Mutating a minibinder against an actinomycete transcriptional regulator

The surface this binder covers is mostly helical, with leucines and valines lying among arginines and acidic side chains. It belongs to a predicted transcriptional regulator from Actinomycetes, and the 63-residue binder lays two helices across it. Nothing here is measured: every structure and every effect on binding is computed.

Target sequence: MTSTSVNQPADILNSSCPSRTVLRHLTDRWTPMIVTVLATGEQVRFKTLKEKVQGISPKVLTETLRSMQRDGLLRREVTASIPPRVDYQLTDLGMSIVEPLSTLRCWAETHVDEVIAHREAYDRGVN

Starting binder: SSNVSPEERREILLELMMALVGAILQKLREPIKEYLGLTDEEADKIIEEFKEDWEKAFRIMLN

A model of the two together, with the target as the first chain:
Amino acid sequence: MTSTSVNQPADILNSSCPSRTVLRHLTDRWTPMIVTVLATGEQVRFKTLKEKVQGISPKVLTETLRSMQRDGLLRREVTASIPPRVDYQLTDLGMSIVEPLSTLRCWAETHVDEVIAHREAYDRGVN
Amino acid sequence: SSNVSPEERREILLELMMALVGAILQKLREPIKEYLGLTDEEADKIIEEFKEDWEKAFRIMLN
């Protein structure tokens, strides 16, 4: 590392700077599935998340949820009952991920019939 | 106008969603690589992992 521009902006980008760490948390292997399960905006029990996110271990789920909570994507709520109830719910920030996904799906829904028609016409012409 | 099954329709929907995601990620590859200080191999791996993870999520969304 020198005193050139590589030292100043590259140290921020190459070190363990907060922006790189946050990006890795947002692109975690399990976050997309967890967001999708929570996408209704309703509270969801840990057990339900474990069941719906197939293949995740309880330890990894706990670590992922904690990381998402640290990033402000969800909140964890404990209800004082016997036994204690723990629920997870997307924050407004977490829900903001759902809107772009809904837009993507809407685009696909708008065009799927046109794509089907083009594929069928092609298949008839290529046979 | 064709009689595709609901299952076939969902697969085509998934294909469309993944095609757009893939195109966006290819345009973002070089900026992401430079921003995170990645090699070409690391950038390609991160992009493929991102696509795989979101494909699983989209399958849940479409069911």

Each step mutates the incumbent, the best binder so far, and is judged against it.

Step 1 changes phenylalanine 50 to asparagine and aspartate 53 to glutamate, and the prediction is a probably neutral change. Asn50 stays against target Thr27, as the ring does, and adds hydrogen bonds to the backbone of target Leu26, Thr27 and Asp28. Glu53 keeps the contact with target Arg29 and reaches Pro32. The new bonds may only repay the cost of removing water from polar groups. The starting design remains the incumbent.

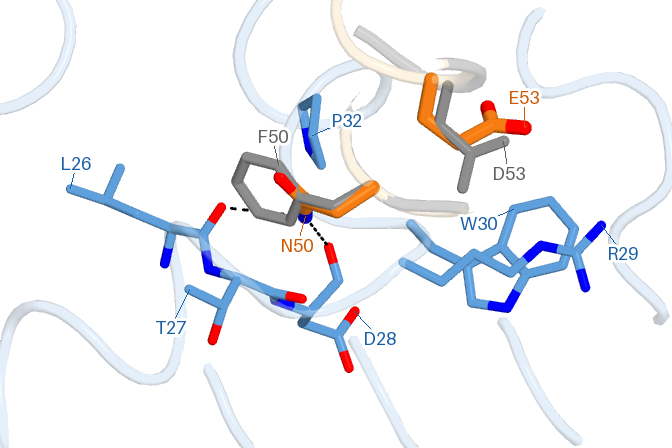
Phenylalanine 50 to asparagine and aspartate 53 to glutamate, with the old binder laid onto the new pose, old side chains gray, new ones orange, and target residues including Thr27 and Arg29 blue. Throughout, dashed lines are the polar contacts of just the one model drawn; the description keeps to bonds found in a majority of the models.

In step 2, a variant with aspartate 53 to leucine and lysine 56 to tryptophan is set against the incumbent, and its predicted binding is inferior. In the incumbent both residues lie near target Arg29, and Lys56 also touches target Met33. The variant cannot be placed reliably, so its contacts are unknown, though two hydrophobic groups may be poor neighbours for an arginine.

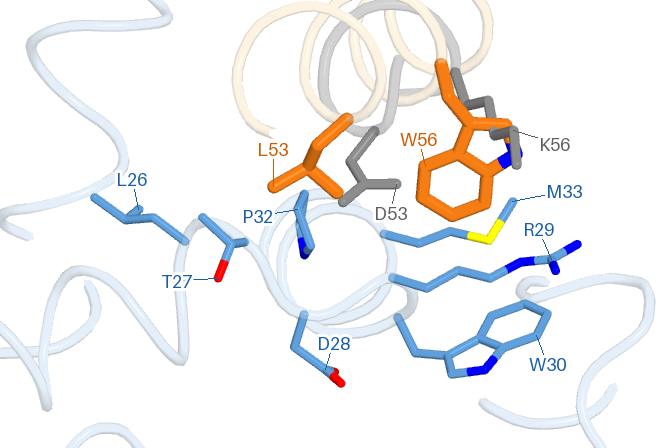
Aspartate 53 to leucine and lysine 56 to tryptophan, near target Arg29 and Met33.

If methionine 17 to leucine is built into the binder, as in step 3, the target is expected to find it a looser partner. Met17, in the first helix, rests on target Leu104 and Arg105. No trustworthy pose emerges with leucine, whose branched side chain perhaps fits less well than flexible methionine.

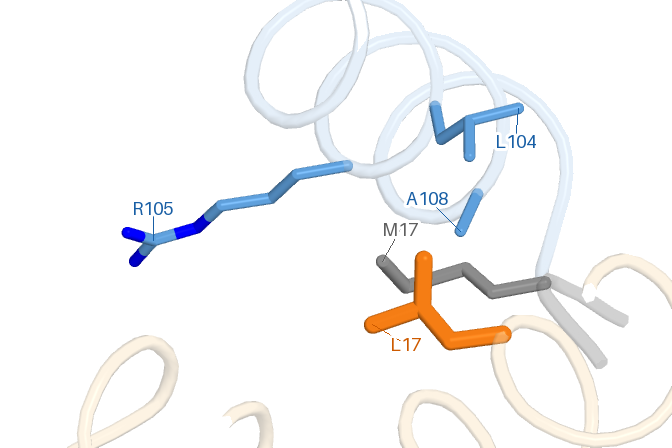
Methionine 17 to leucine, with target Leu104, Arg105 and Ala108.

With leucine 13 to lysine and alanine 57 to leucine in step 4, the binder is predicted to hold the target less firmly. Leu13 lies against target Ala108, Glu109 and Val112, and Ala57 against target Pro32 and Met33. The variant's placement is uncertain; a partly buried charge, crowding at the alanine site, or both could be responsible.

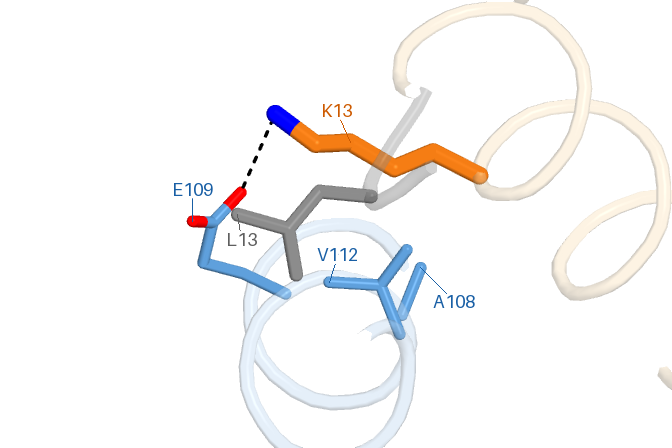
Leucine 13 to lysine, with target Ala108, Glu109 and Val112.

Step 5, tyrosine 35 to glutamate with tryptophan 54 to phenylalanine, yields a binder with a weaker modelled grip. Tyr35 only grazes the target's Leu13, whereas Trp54 sits on target Pro32 and Leu101. Shrinking that ring could cost hydrophobic contact, but the mutations come together and leave no dependable structure to inspect.

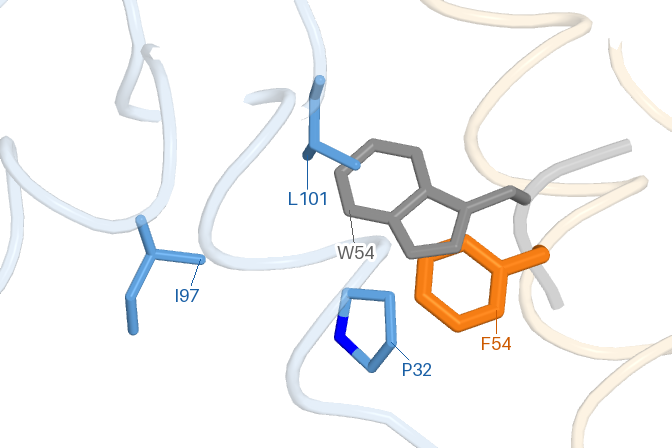
Tryptophan 54 to phenylalanine, with target Pro32, Ile97 and Leu101.

After alanine 57 to methionine and methionine 61 to tyrosine in step 6, computed affinity is lower. Ala57 faces target Pro32 and Met33, while Met61 touches target Leu101 and Arg105, with a backbone hydrogen bond to the latter. Both replacements are bulkier and might crowd the second helix, although the new pose is too doubtful to tell. The starting design still stands.

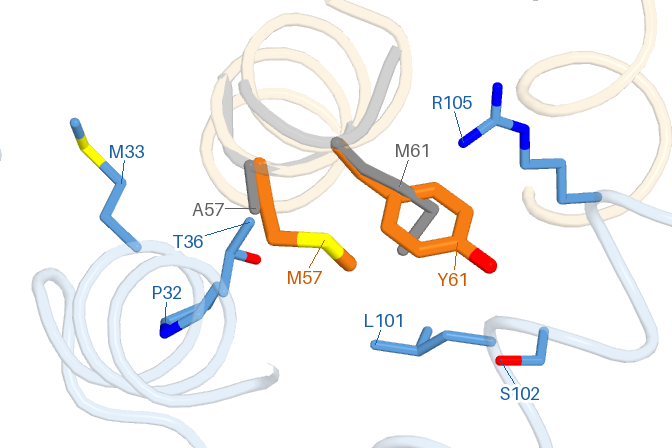
Alanine 57 to methionine and methionine 61 to tyrosine, laid onto the earlier design's pose near target Pro32, Met33, Leu101 and Arg105.

Step 7 changes leucine 20 to valine and phenylalanine 50 to methionine, and the prediction is a far better binder. Val20 keeps leucine's contact with target Leu104 and adds Trp107. Met50 lies on target Leu26, where phenylalanine meets Thr27. Binder Ile32 and Leu36 also gain target Thr27, and binder Tyr35 gains target Leu23. The smaller hydrophobic side chains may let the helices settle more snugly, though neither can be credited alone. This variant becomes the incumbent.

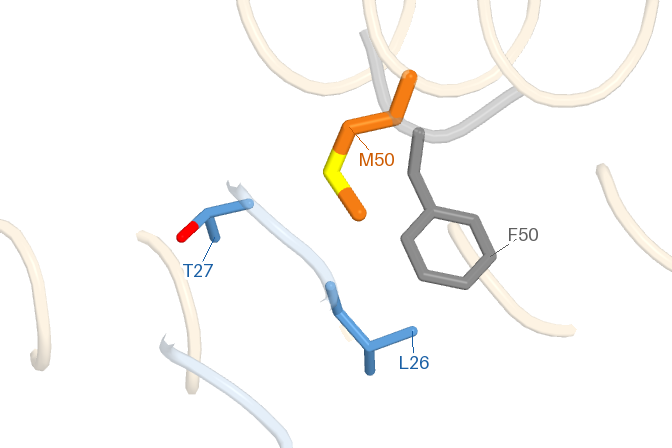
Phenylalanine 50 to methionine, with target Leu26 and Thr27.

Set against this new incumbent, the aspartate 53 to methionine variant of step 8 is inferior in predicted binding. Asp53 now forms a salt bridge with target Arg29. Methionine still touches the arginine but cannot pair with its charge, which is the likely cost.

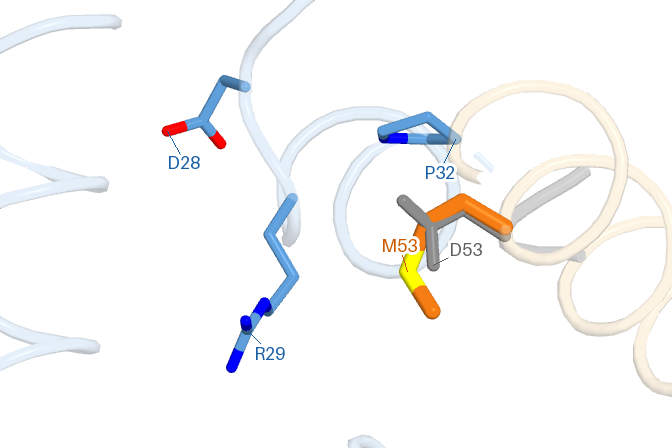
Aspartate 53 to methionine, with target Asp28, Arg29 and Pro32.

If isoleucine 46 to lysine is introduced, as in step 9, the target is expected to find the binder a tighter partner. Ile46, in the second helix, has no lasting contact with the target. Lys46 lies along target Thr27 and hydrogen bonds to its backbone, suggesting that a long chain tipped with a donor suits this spot. The mutation is carried forward.

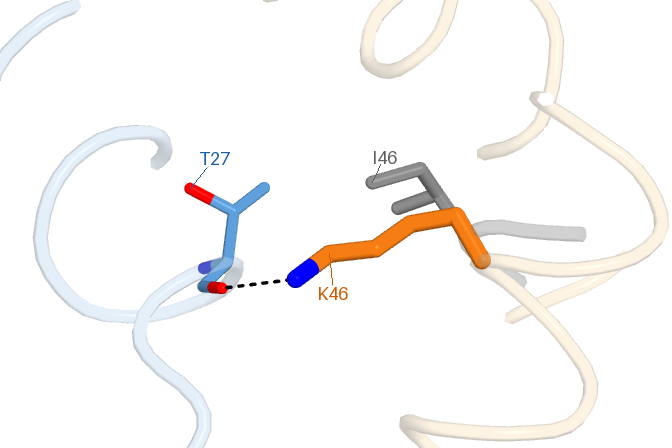
Isoleucine 46 to lysine, with target Thr27.

With glutamate 15 to lysine in step 10, the modelled binder holds the target about as firmly. Glu15 has a salt bridge to target Arg119, and Lys15 finds no stable partner. Binder Glu8 pairs with that arginine instead, which may offset the loss. The incumbent keeps Glu15.

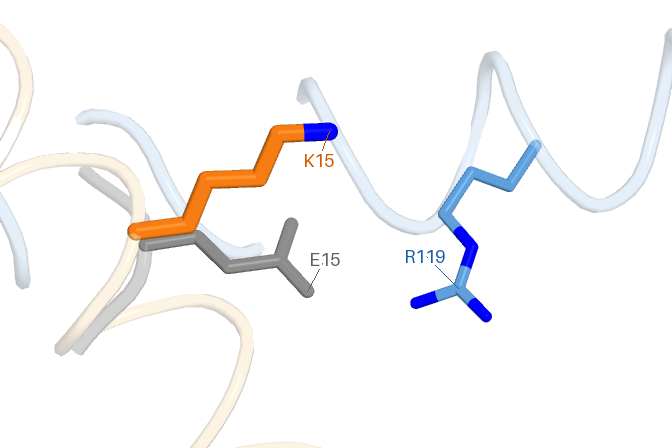
Glutamate 15 to lysine, with target Arg119.

Step 11, leucine 13 to isoleucine with alanine 19 to methionine, yields a binder predicted to grip more firmly. Ile13 retains target Glu109 and Val112 but leaves Ala108, and position 19 has no persistent target contact before or after. Binder Arg9 loses its salt bridge to target Glu109, while binder Leu16 and Lys56 part from target Val112 and Met33, respectively. These contacts do not explain the gain. Both mutations enter the incumbent.

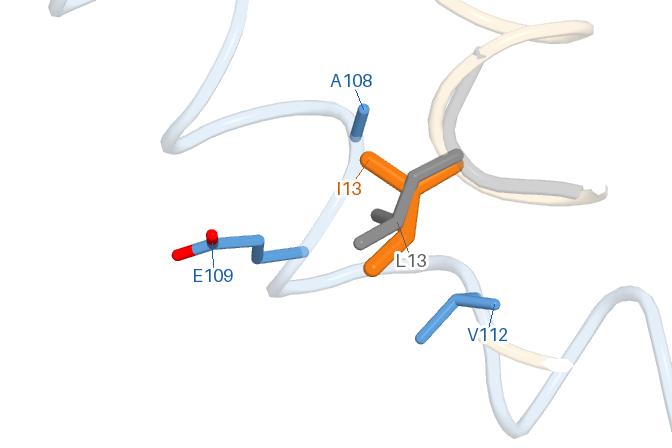
Leucine 13 to isoleucine, with target Ala108, Glu109 and Val112.

After tyrosine 35 to arginine in step 12, predicted affinity is lower. By now Tyr35 spreads over target Arg20, Leu23 and Arg24. Arginine keeps only the leucine contact and brings positive charge close to target Arg24, while binder Ile32 loses target Leu26. Repulsion and reduced packing plausibly both contribute.

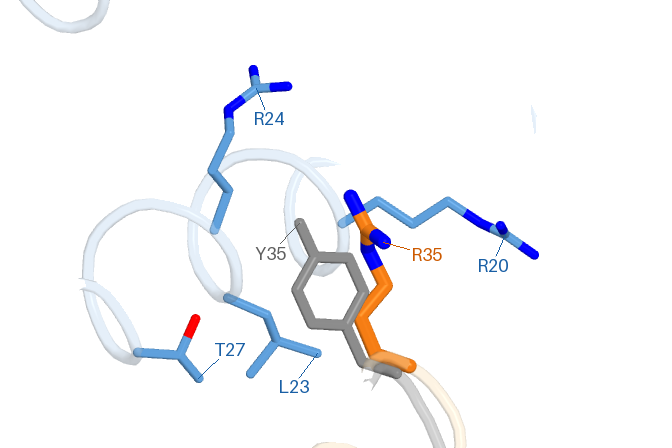
Tyrosine 35 to arginine, with target Arg20, Leu23 and Arg24.

Step 13 changes isoleucine 13 to tyrosine and leucine 36 to lysine, and the prediction is a far worse binder. Tyr13 keeps target Glu109 and Val112 and adds Ala108, and Lys36 touches target Thr27 as leucine does. Binder Leu16 gains target His111 and Val112, while binder Ile32 loses target Leu26. The contacts hardly account for so large a drop; a cramped ring or a poorly solvated lysine might.

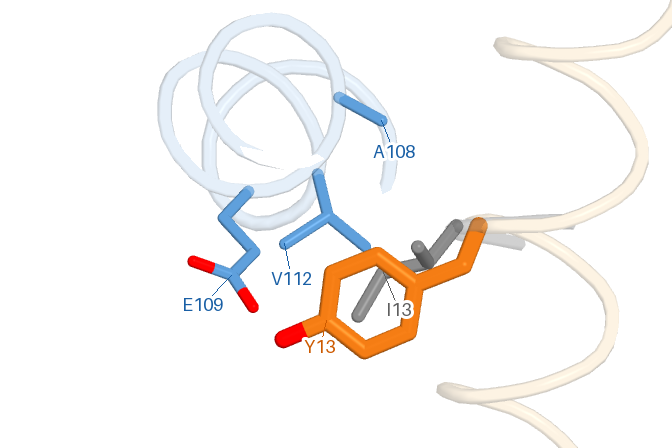
Isoleucine 13 to tyrosine, with target Ala108, Glu109 and Val112.

In step 14, aspartate 53 to tyrosine with leucine 62 to glutamate is compared with the incumbent, and its computed binding is inferior. Tyr53 leans on target Arg29 without the salt bridge, and Glu62 only skims target Arg105, on which leucine rests. The backbone hydrogen bond to that arginine passes from binder Met61 to Phe58. The missing charge pair echoes step 8, but either mutation could matter.

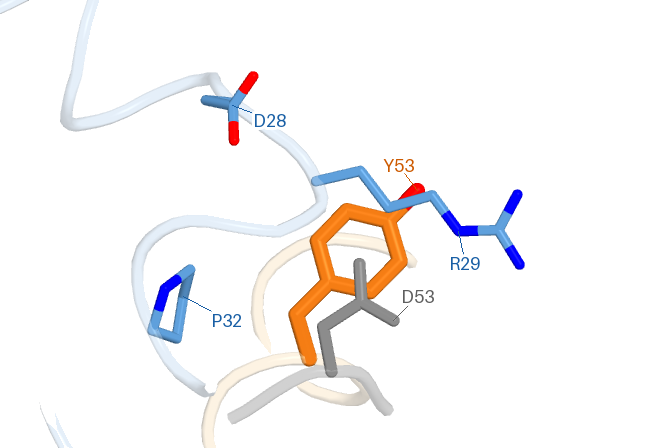
Aspartate 53 to tyrosine, with target Asp28, Arg29 and Pro32.

If methionine 17 to leucine is made in the present incumbent, as in step 15, the target is expected to find it a looser partner. Leu17 keeps target Leu104 but trades Arg105 for Ala108, and binder Phe58 loses target Leu101, although contacts appear elsewhere with target Met33 and Arg119. Together with step 3, this suggests that methionine's reach and flexibility suit the site.

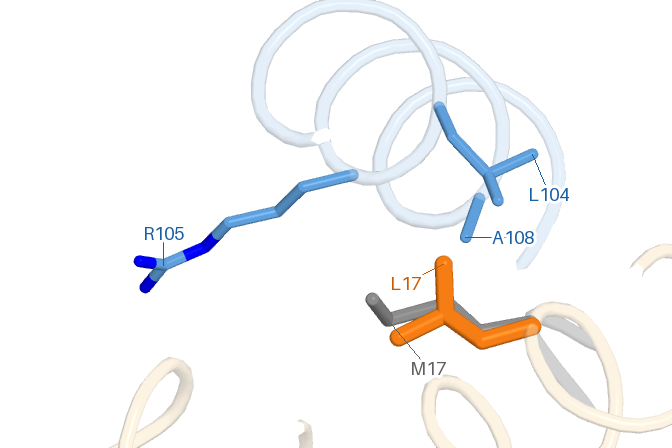
Methionine 17 to leucine, beside target Leu104, Arg105 and Ala108.

With leucine 16 to lysine and aspartate 53 to glutamate in step 16, the binder is predicted to hold less firmly. Lys16 keeps target Trp107 and Val115 but loses Ala108, while Glu53 preserves the salt bridge to target Arg29. A charge on a hydrophobic patch is a plausible cause, though the lysine is not tested alone.

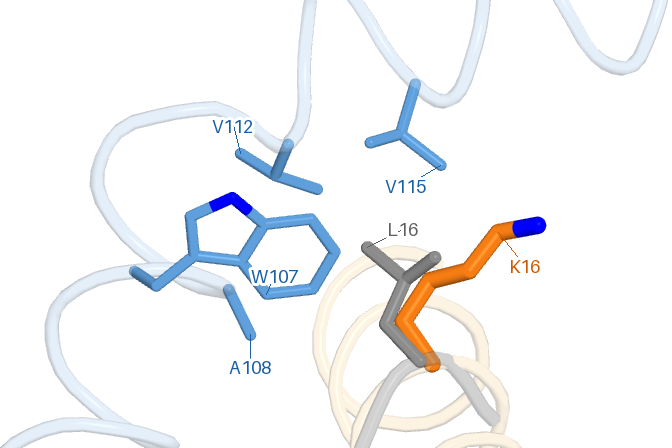
Leucine 16 to lysine, with target Trp107, Ala108, Val112 and Val115.

After valine 4 to leucine and leucine 36 to histidine in step 17, modelled affinity is lower. Position 4, in the binder's opening loop, touches target Ile116 either way. His36 stays on target Thr27 and adds a hydrogen bond to it, while binder Ile32 loses target Leu26. A polar group at 36 may be unwelcome, but the contacts give no clear explanation.

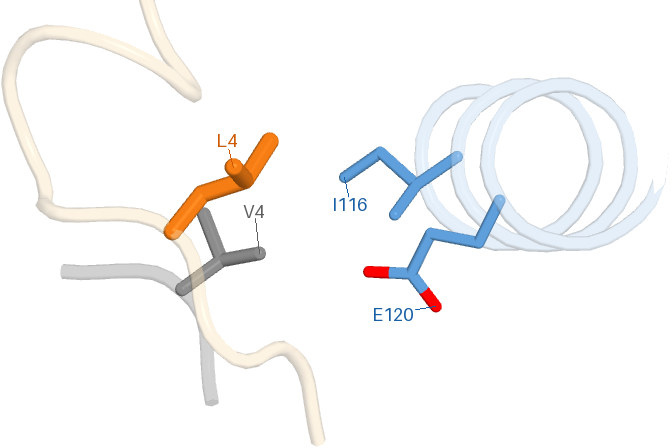
Valine 4 to leucine, with target Ile116 and Glu120.

The best design overall is the incumbent from step 11, predicted to bind far better than the start. It carries leucine 13 to isoleucine, alanine 19 to methionine, leucine 20 to valine, isoleucine 46 to lysine and phenylalanine 50 to methionine.

Final binder: SSNVSPEERREIILELMMMVVGAILQKLREPIKEYLGLTDEEADKKIEEMKEDWEKAFRIMLN

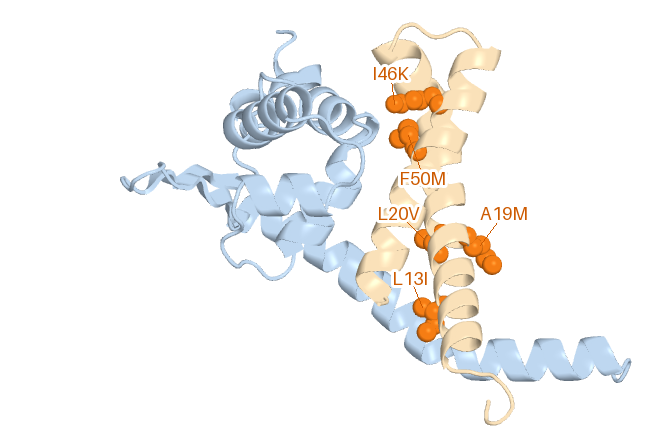
The whole final complex, with the target pale blue, the binder pale orange and side chains that differ from the start as orange spheres.

Against the target helix surface from Leu104 to Val115, the predictions favor medium-sized hydrophobic side chains: binder Ile13, Leu16, Met17 and Val20. Around target Arg20 to Arg29, they favor binder Tyr35, Leu36 and Met50, a lysine at 46 that reaches the target backbone, and an acid at 53 to pair with target Arg29. Binder Trp54, Ala57 and Met61 cover target Pro32 and Leu101. Val20 and Met50 are supported only as a pair, as are Ile13 and Met19, and the salt bridge from binder Glu15 appears replaceable.

The predictions most directly disfavor leucine at binder position 17, arginine at 35 and an uncharged replacement at 53. Paired mutations also caution, less certainly, against lysine at 13 or 16, tyrosine at 13, polar residues at 36, a smaller ring at 54 and added bulk at 57.